The target is DNA polymerase III subunit beta from Sphingomonadales, possibly just one domain of it.

Target sequence: MDTQTVISRLRKNKRQLRAAGLREISLFGSTATGKQSDTSDVDLAVRLDDVANLDLFRFAALTEKVRHLLGTPVDIVVEPARNPRIQEQINRDRLRVF

Starting antibody Fv, numbered sequentially along each chain: VH: EVQLVESGGGLVQPGGSLRLSCAASEFTFYSRIMSWVRQAPGKGLEWVSVIINKYNDFYADSVKGRFTISRDNSKNTLYLQMNSLRAEDTGVYYCARAKKAGLKYWGQGTLVTVSS VL: DIQMTQSPSSLSASVGDRVTITCQASQDISNNVNWYQQKPGKAPKLLIFDASYLPTGVPSRFSASGSGTDFTFTISSLQPEDIATYYCHQMVFEPLTFGQGTRLEIK

Backbone model:
Amino acid sequence: MDTQTVISRLRKNKRQLRAAGLREISLFGSTATGKQSDTSDVDLAVRLDDVANLDLFRFAALTEKVRHLLGTPVDIVVEPARNPRIQEQINRDRLRVF
Amino acid sequence: EVQLVESGGGLVQPGGSLRLSCAASEFTFYSRIMSWVRQAPGKGLEWVSVIINKYNDFYADSVKGRFTISRDNSKNTLYLQMNSLRAEDTGVYYCARAKKAGLKYWGQGTLVTVSS
Amino acid sequence: DIQMTQSPSSLSASVGDRVTITCQASQDISNNVNWYQQKPGKAPKLLIFDASYLPTGVPSRFSASGSGTDFTFTISSLQPEDIATYYCHQMVFEPLTFGQGTRLEIK
Repeated sequence: MDTQTVISRLRKNKRQLRAAGLREISLFGSTATGKQSDTSDVDLAVRLDDVANLDLFRFAALTEKVRHLLGTPVDIVVEPARNPRIQEQINRDRLRVF
Repeated sequence: EVQLVESGGGLVQPGGSLRLSCAASEFTFYSRIMSWVRQAPGKGLEWVSVIINKYNDFYADSVKGRFTISRDNSKNTLYLQMNSLRAEDTGVYYCARAKKAGLKYWGQGTLVTVSS
Repeated sequence: DIQMTQSPSSLSASVGDRVTITCQASQDISNNVNWYQQKPGKAPKLLIFDASYLPTGVPSRFSASGSGTDFTFTISSLQPEDIATYYCHQMVFEPLTFGQGTRLEIK
């Protein structure tokens, strides 16, 4: 899926995503740099309204909601990323959607 | 119905390495929670590791830095790379997949023995 | 880390008895407790999720309740096939901790 299609679908659904607790959402990785292949997942960095009680099942459900809205597999990381190398990649590649 | 089959267990010396595999027999959606759980002979269940996606994997303190969970979605296969093995790592290793809020699907386990 | 302390560690009861097993979390986990049954030589089986919900096919003699830090698992009328070890478990916050288990035997 091309970068602009992803951005458009995320922006179109901003209200629903905000209601689900996503404060900010950014592209990173191959879709953000335009280097995606047919088998690439869309990599998303998010900031949540409430990270203190992040529930693994709520996180999996959020991932499924975004996958459904985009129509393609996604990999979500909550910022700040636990792995500093992943956070550095996010900072280099970031395309902020909202 | 989901079926999980573990393989790759065996006898290994302390300090050695082993890679466990867990093959799923049915289609699995991306971002499913999958976990490794182990059980030493005659002991209780111990959580080892969980993966949600390639950016979100978590480990018990007893294995952190030594074990790596990974998943190949194209092969419907979960892996556990185990390095720097210790006698305390001996046990049956179960692969499990969550549904709703619990580990619903379990394999039958593969035995890992770490001994001289 | 969230510790799950299960009590008792073992118990014996007669067929038809009411059996109660408790589990205490070291911090508030809301209603996010699962209960597993493991028979000798078998993989664990999920009996109850989210503190009180029984999956389809689990006998109605099994029930559970609780919220916060204190959780209870009950077999209302013990049957011979209920011989097993029972575990409580939480898997919403790292580390995904099991209780130490309760070995249940029939007198």

All structures and binding effects here, however plausible, were computed rather than measured.

The predicted effect of heavy-chain Y55N/light-chain N32T on binding was detrimental, so the starting design remained the baseline. Heavy-chain Y55, in CDR-H2, had rested against target F28, D43, D75, V77 and I86 and hydrogen-bonded to D43, while light-chain N32 only grazed target D55. The variant could not be placed reliably. Losing the large ring was the likelier cause, though the changes were not separated.

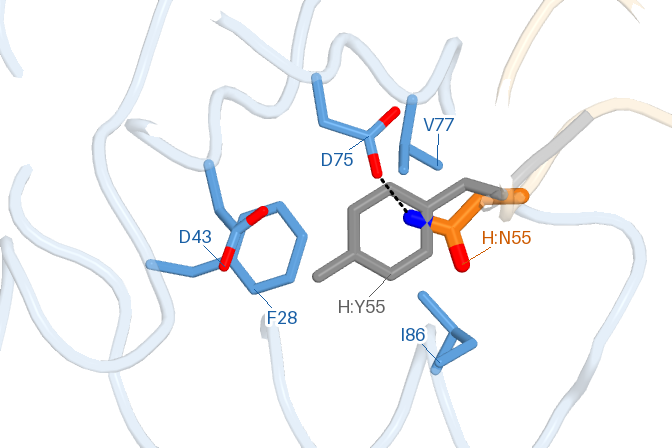
Heavy-chain Y55N near target F28, D43, D75, V77 and I86, with the old side chain gray, the new one orange and target residues blue. Dashes in these pictures mark polar contacts in a single prediction; only those that persist from model to model count as bonds in the text.

What the light-chain E94R variant did to predicted binding was essentially nothing, and it was dropped. E94, in CDR-L3, had formed a salt bridge with R82 on a target loop, and arginine put a like charge there instead. Tolerance of that reversal suggested the bridge contributed little.

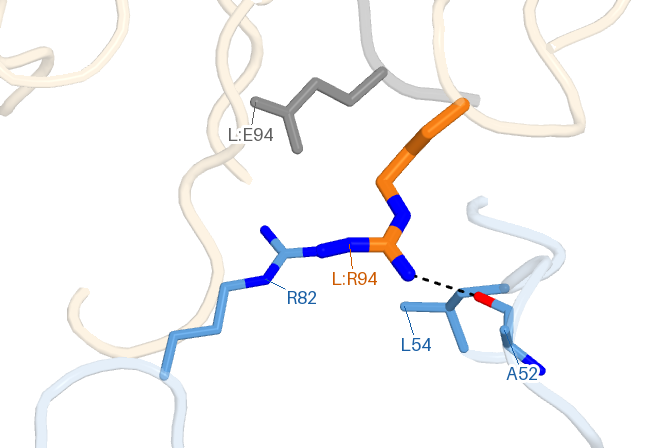
Light-chain E94R with target A52, L54 and R82.

Judged against the baseline, heavy-chain D57T/F58Y conferred improved binding in the model and became the new baseline. In CDR-H2, neither residue at 57 held a steady target contact, and Y58 lay against target L56 and R82 just as F58 had. The pair removed a negative charge and added a ring hydroxyl, but the contacts did not explain the gain.

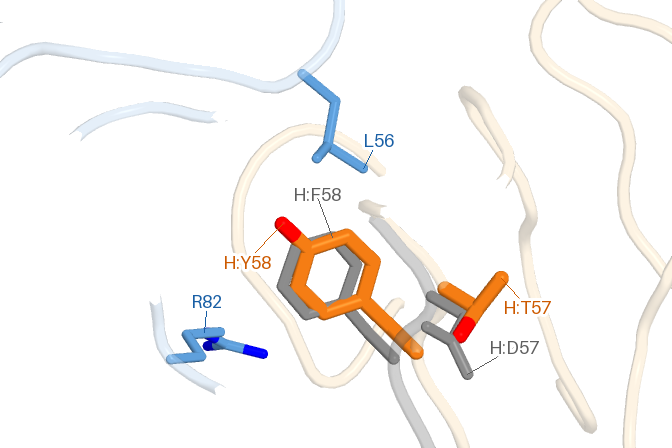
Heavy-chain D57T/F58Y with target L56 and R82.

Applied to this binder, heavy-chain Y55H/N56S was predicted to be detrimental. Histidine kept the hydrogen bond to target D43 and most of tyrosine's neighbors, but no longer packed against D43. Serine still touched target F59 but lost asparagine's hydrogen bond to the backbone of I76, on a target strand. Either the smaller ring or the shorter polar side chain could have been responsible.

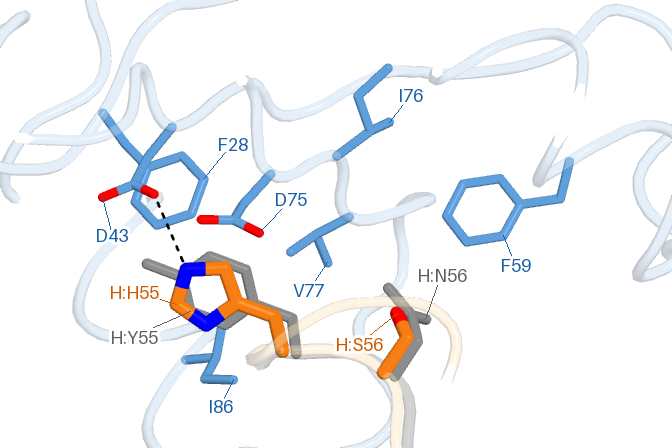
Heavy-chain Y55H/N56S with target F28, D43, F59, D75, I76, V77 and I86.

The heavy-chain Y55R/light-chain L96F variant was set against the baseline, and its computed binding was inferior. Arginine formed a salt bridge with target D43 and a hydrogen bond to Q89, but gave up I86. Light-chain F96 contacted target L56, as leucine had. Elsewhere, heavy-chain N53 lost its hydrogen bond to the target I76 backbone, light-chain V92 its backbone bond to target L56, and light-chain F93 its contact with target D55. The new polar contacts apparently did not make up for the wider disturbance.

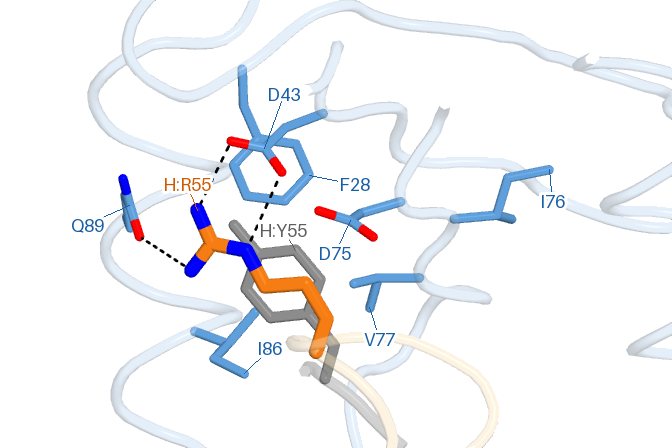
Heavy-chain Y55R with target F28, D43, D75, I76, V77, I86 and Q89.

For heavy-chain I52D/light-chain V92Y, the call was that predicted binding was sharply down. Heavy-chain I52 had sat against L56 and F59 on a target helix, while light-chain V92 touched target D55 and F57 and made the backbone bond to L56. No dependable pose emerged. Burying a carboxylate against hydrophobic residues would be costly, although the bulky tyrosine may also have interfered.

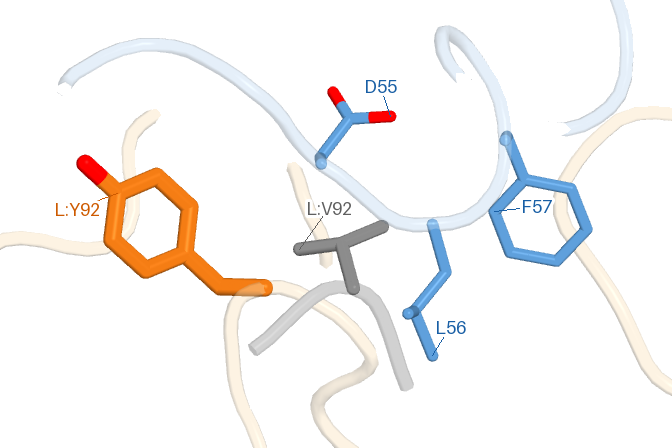
Light-chain V92Y, laid onto the earlier design's pose, with target D55, L56 and F57.

The modelled effect of heavy-chain Y55V/light-chain V92G was strongly detrimental, and the pose was again uncertain. Valine at heavy-chain 55 had neither tyrosine's reach nor a hydroxyl for target D43. Glycine removed the light-chain side chain beside target D55 and F57 and may have loosened CDR-L3.

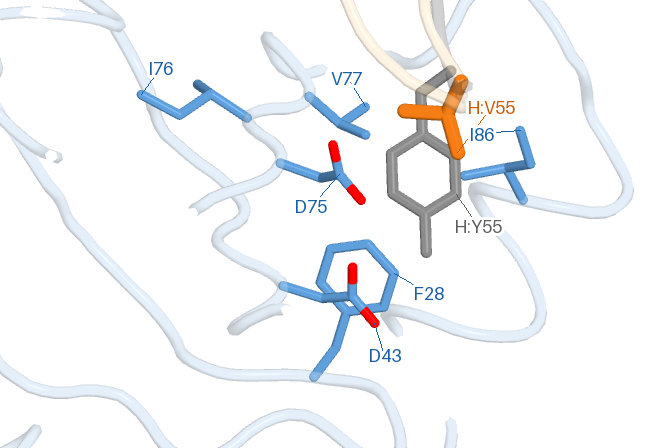
Heavy-chain Y55V with target F28, D43, D75, I76, V77 and I86.

What light-chain L96Y did to predicted binding was improve it, and it joined the baseline. Like leucine, this CDR-L3 tyrosine contacted target L56, and heavy-chain V50 now did too. Light-chain V92 and F93 drew away from target D55, and V92 lost its backbone bond to target L56. A snugger enclosure of that leucine plausibly outweighed those losses.

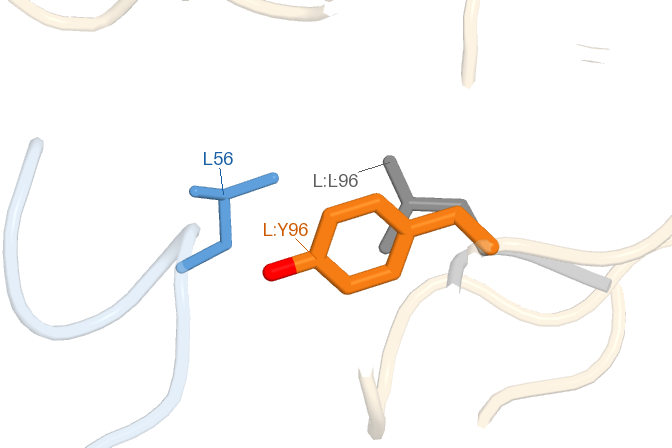
Light-chain L96Y with target L56.

Judged against the baseline, heavy-chain K54M/Y58A conferred no clear change in computed binding and was not kept. K54 had formed a salt bridge with target D43 and leaned on D75, whereas methionine only brushed D75. Alanine gave up tyrosine's contact with target R82, and heavy-chain V50 slipped off target L56. The contacts did not explain why so much loss cost so little.

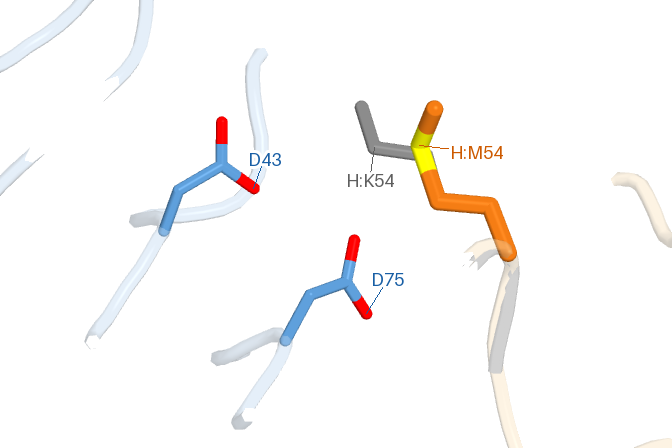
Heavy-chain K54M with target D43 and D75.

Applied to this binder, heavy-chain S31R was predicted to be detrimental. The CDR-H1 serine had lightly touched target A60, T63 and V74, while arginine only grazed target R67. A long, positive side chain probably fitted poorly beside a helix carrying its own arginine.

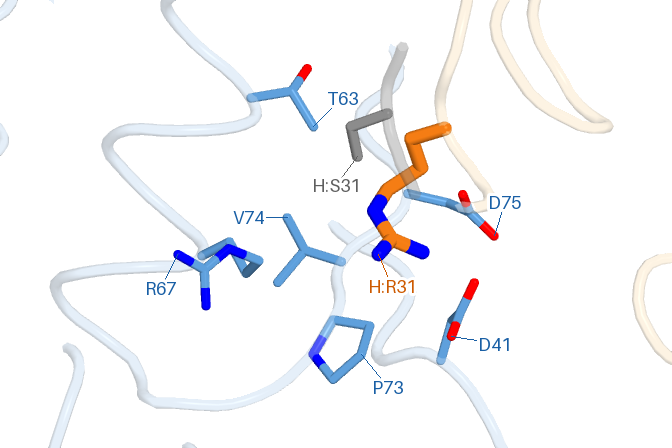
Heavy-chain S31R with target D41, T63, R67, P73, V74 and D75.

The heavy-chain I52L/light-chain V92K variant proved superior to the baseline in predicted binding, and both changes were carried forward. Leucine met the same target residues as isoleucine, L56 and F59, and neither valine nor lysine at light-chain 92 had a steady contact by this stage. Leucine's different branching may have fitted the helix better, but neither change was tested alone.

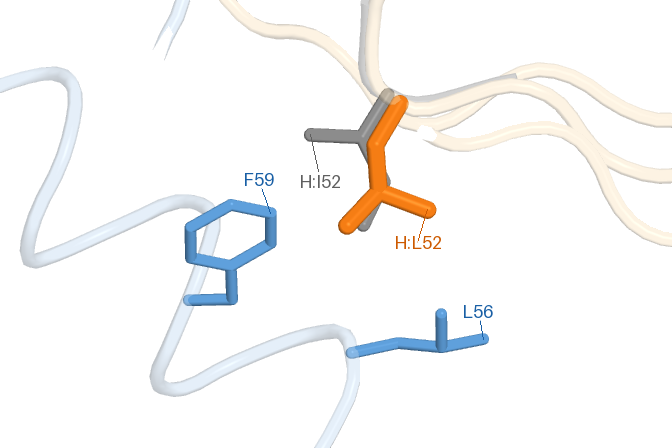
Heavy-chain I52L with target L56 and F59.

For heavy-chain L52F/light-chain E94Y, the call was that modelled binding was far down. Phenylalanine still contacted target L56 and F59, while tyrosine lost the salt bridge to target R82 and found no replacement. Heavy-chain A101 gained contact with target F57, and light-chain M91 with target L56. Since E94R had been tolerated earlier, crowding by the ring at heavy-chain 52 seemed likelier than the lost bridge, though tyrosine could have contributed.

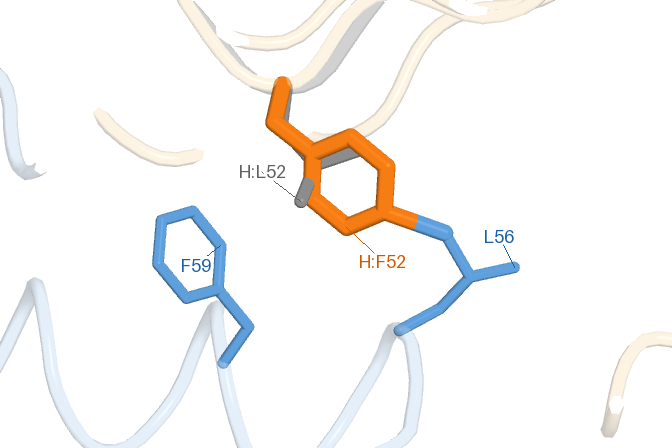
Heavy-chain L52F with target L56 and F59.

The effect of heavy-chain A98K/light-chain N32Y on computed binding was unfavorable. In CDR-H3, A98 had nestled against target F57, but lysine only skimmed L56 and F57. In CDR-L1, tyrosine turned a glancing contact with target D55 into packing and a hydrogen bond. Meanwhile, heavy-chain I33 lost target F57 and A60, and heavy-chain Y30 lost target R67. The long, charged lysine may have pushed the helix away from CDR-H1.

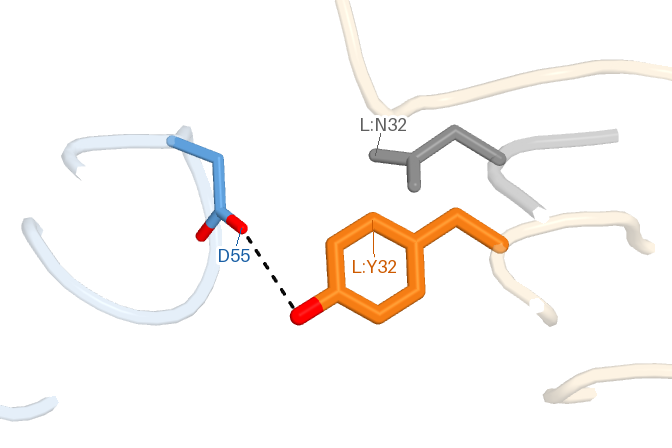
Light-chain N32Y with target D55.

What heavy-chain A101T did to predicted binding was next to nothing, so alanine stayed. Threonine made fuller contact with target F57, which alanine had hardly reached, but this extra CDR-H3 packing brought no evident benefit.

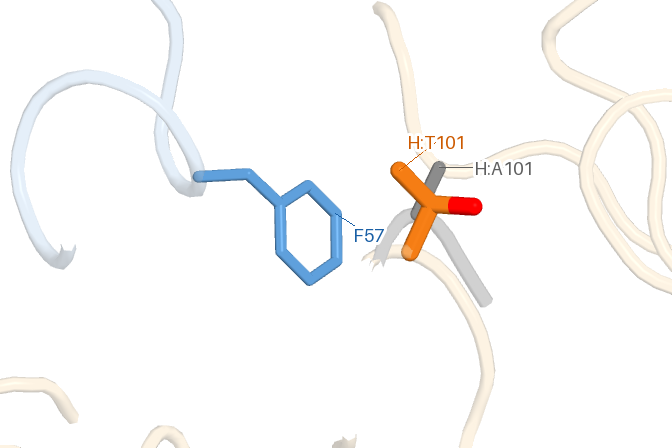
Heavy-chain A101T with target F57.

Judged against the baseline, heavy-chain F29L/light-chain N32Y left modelled binding about the same and was set aside. Neither residue at heavy-chain 29 engaged the target steadily, and light-chain Y32 again packed against and hydrogen-bonded to target D55. Unless F29L masked an effect, that bond added little, which pointed to heavy-chain A98K as the cause of the earlier decline.

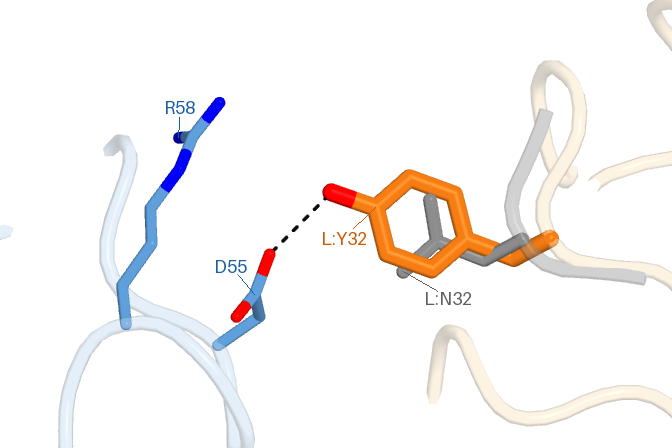
Light-chain N32Y with target D55 and R58.

Applied to this binder, heavy-chain Y30R was predicted to be neutral and was not adopted. The CDR-H1 tyrosine had lain against target R67 and P73, while arginine kept only P73, suggesting that the R67 contact was dispensable.

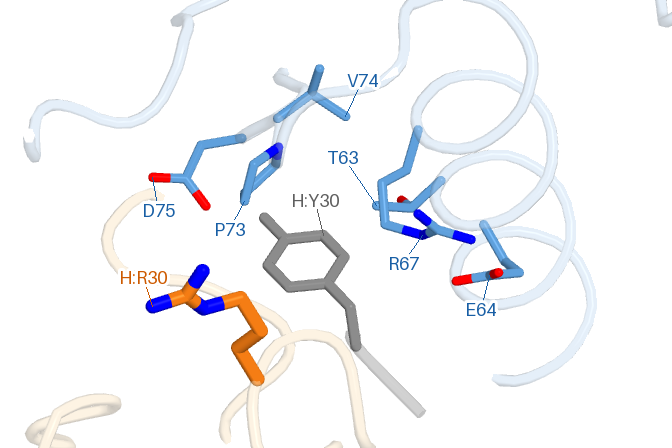
Heavy-chain Y30R with target T63, E64, R67, P73, V74 and D75.

The best design overall carried heavy-chain I52L/D57T/F58Y and light-chain V92K/L96Y. Its predicted binding was far better than the starting design's, with a confidently modelled interface.

Final sequence: VH: EVQLVESGGGLVQPGGSLRLSCAASEFTFYSRIMSWVRQAPGKGLEWVSVILNKYNTYYADSVKGRFTISRDNSKNTLYLQMNSLRAEDTGVYYCARAKKAGLKYWGQGTLVTVSS VL: DIQMTQSPSSLSASVGDRVTITCQASQDISNNVNWYQQKPGKAPKLLIFDASYLPTGVPSRFSASGSGTDFTFTISSLQPEDIATYYCHQMKFEPYTFGQGTRLEIK

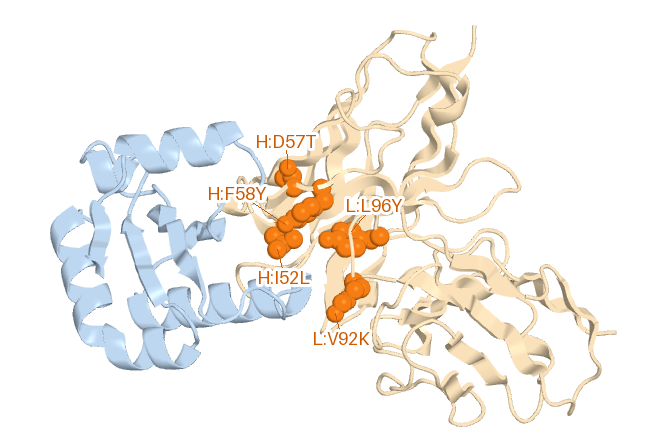
The final complex, with the target pale blue, the binder pale orange and side chains that differ from the start as orange spheres.

The predictions favored a close, largely hydrophobic fit around the target helix bearing L56, F57, F59 and A60. That meant a medium aliphatic residue at heavy-chain 52, with leucine in the best design, and tyrosine at light-chain 96 against target L56. Heavy-chain I33, the small heavy-chain A98 and light-chain M91 covered target F57. Heavy-chain T57/Y58 was favored as a pair.

Along the target strands, the predictions favored keeping heavy-chain Y55, with its ring against target F28, V77 and I86 and its hydrogen bond to D43. Every variant replacing it fared worse, though each carried a second change. Heavy-chain N53 and N56 supplied hydrogen bonds to the target I76 backbone and also looked worth keeping.

The salt bridges from heavy-chain K54 and light-chain E94 appeared negotiable, and extra contacts from light-chain 32 or heavy-chain 101 brought no clear gain. The predictions argued against arginine at heavy-chain 31 and, less directly because these came in pairs, against aspartate or phenylalanine at heavy-chain 52 and lysine at heavy-chain 98.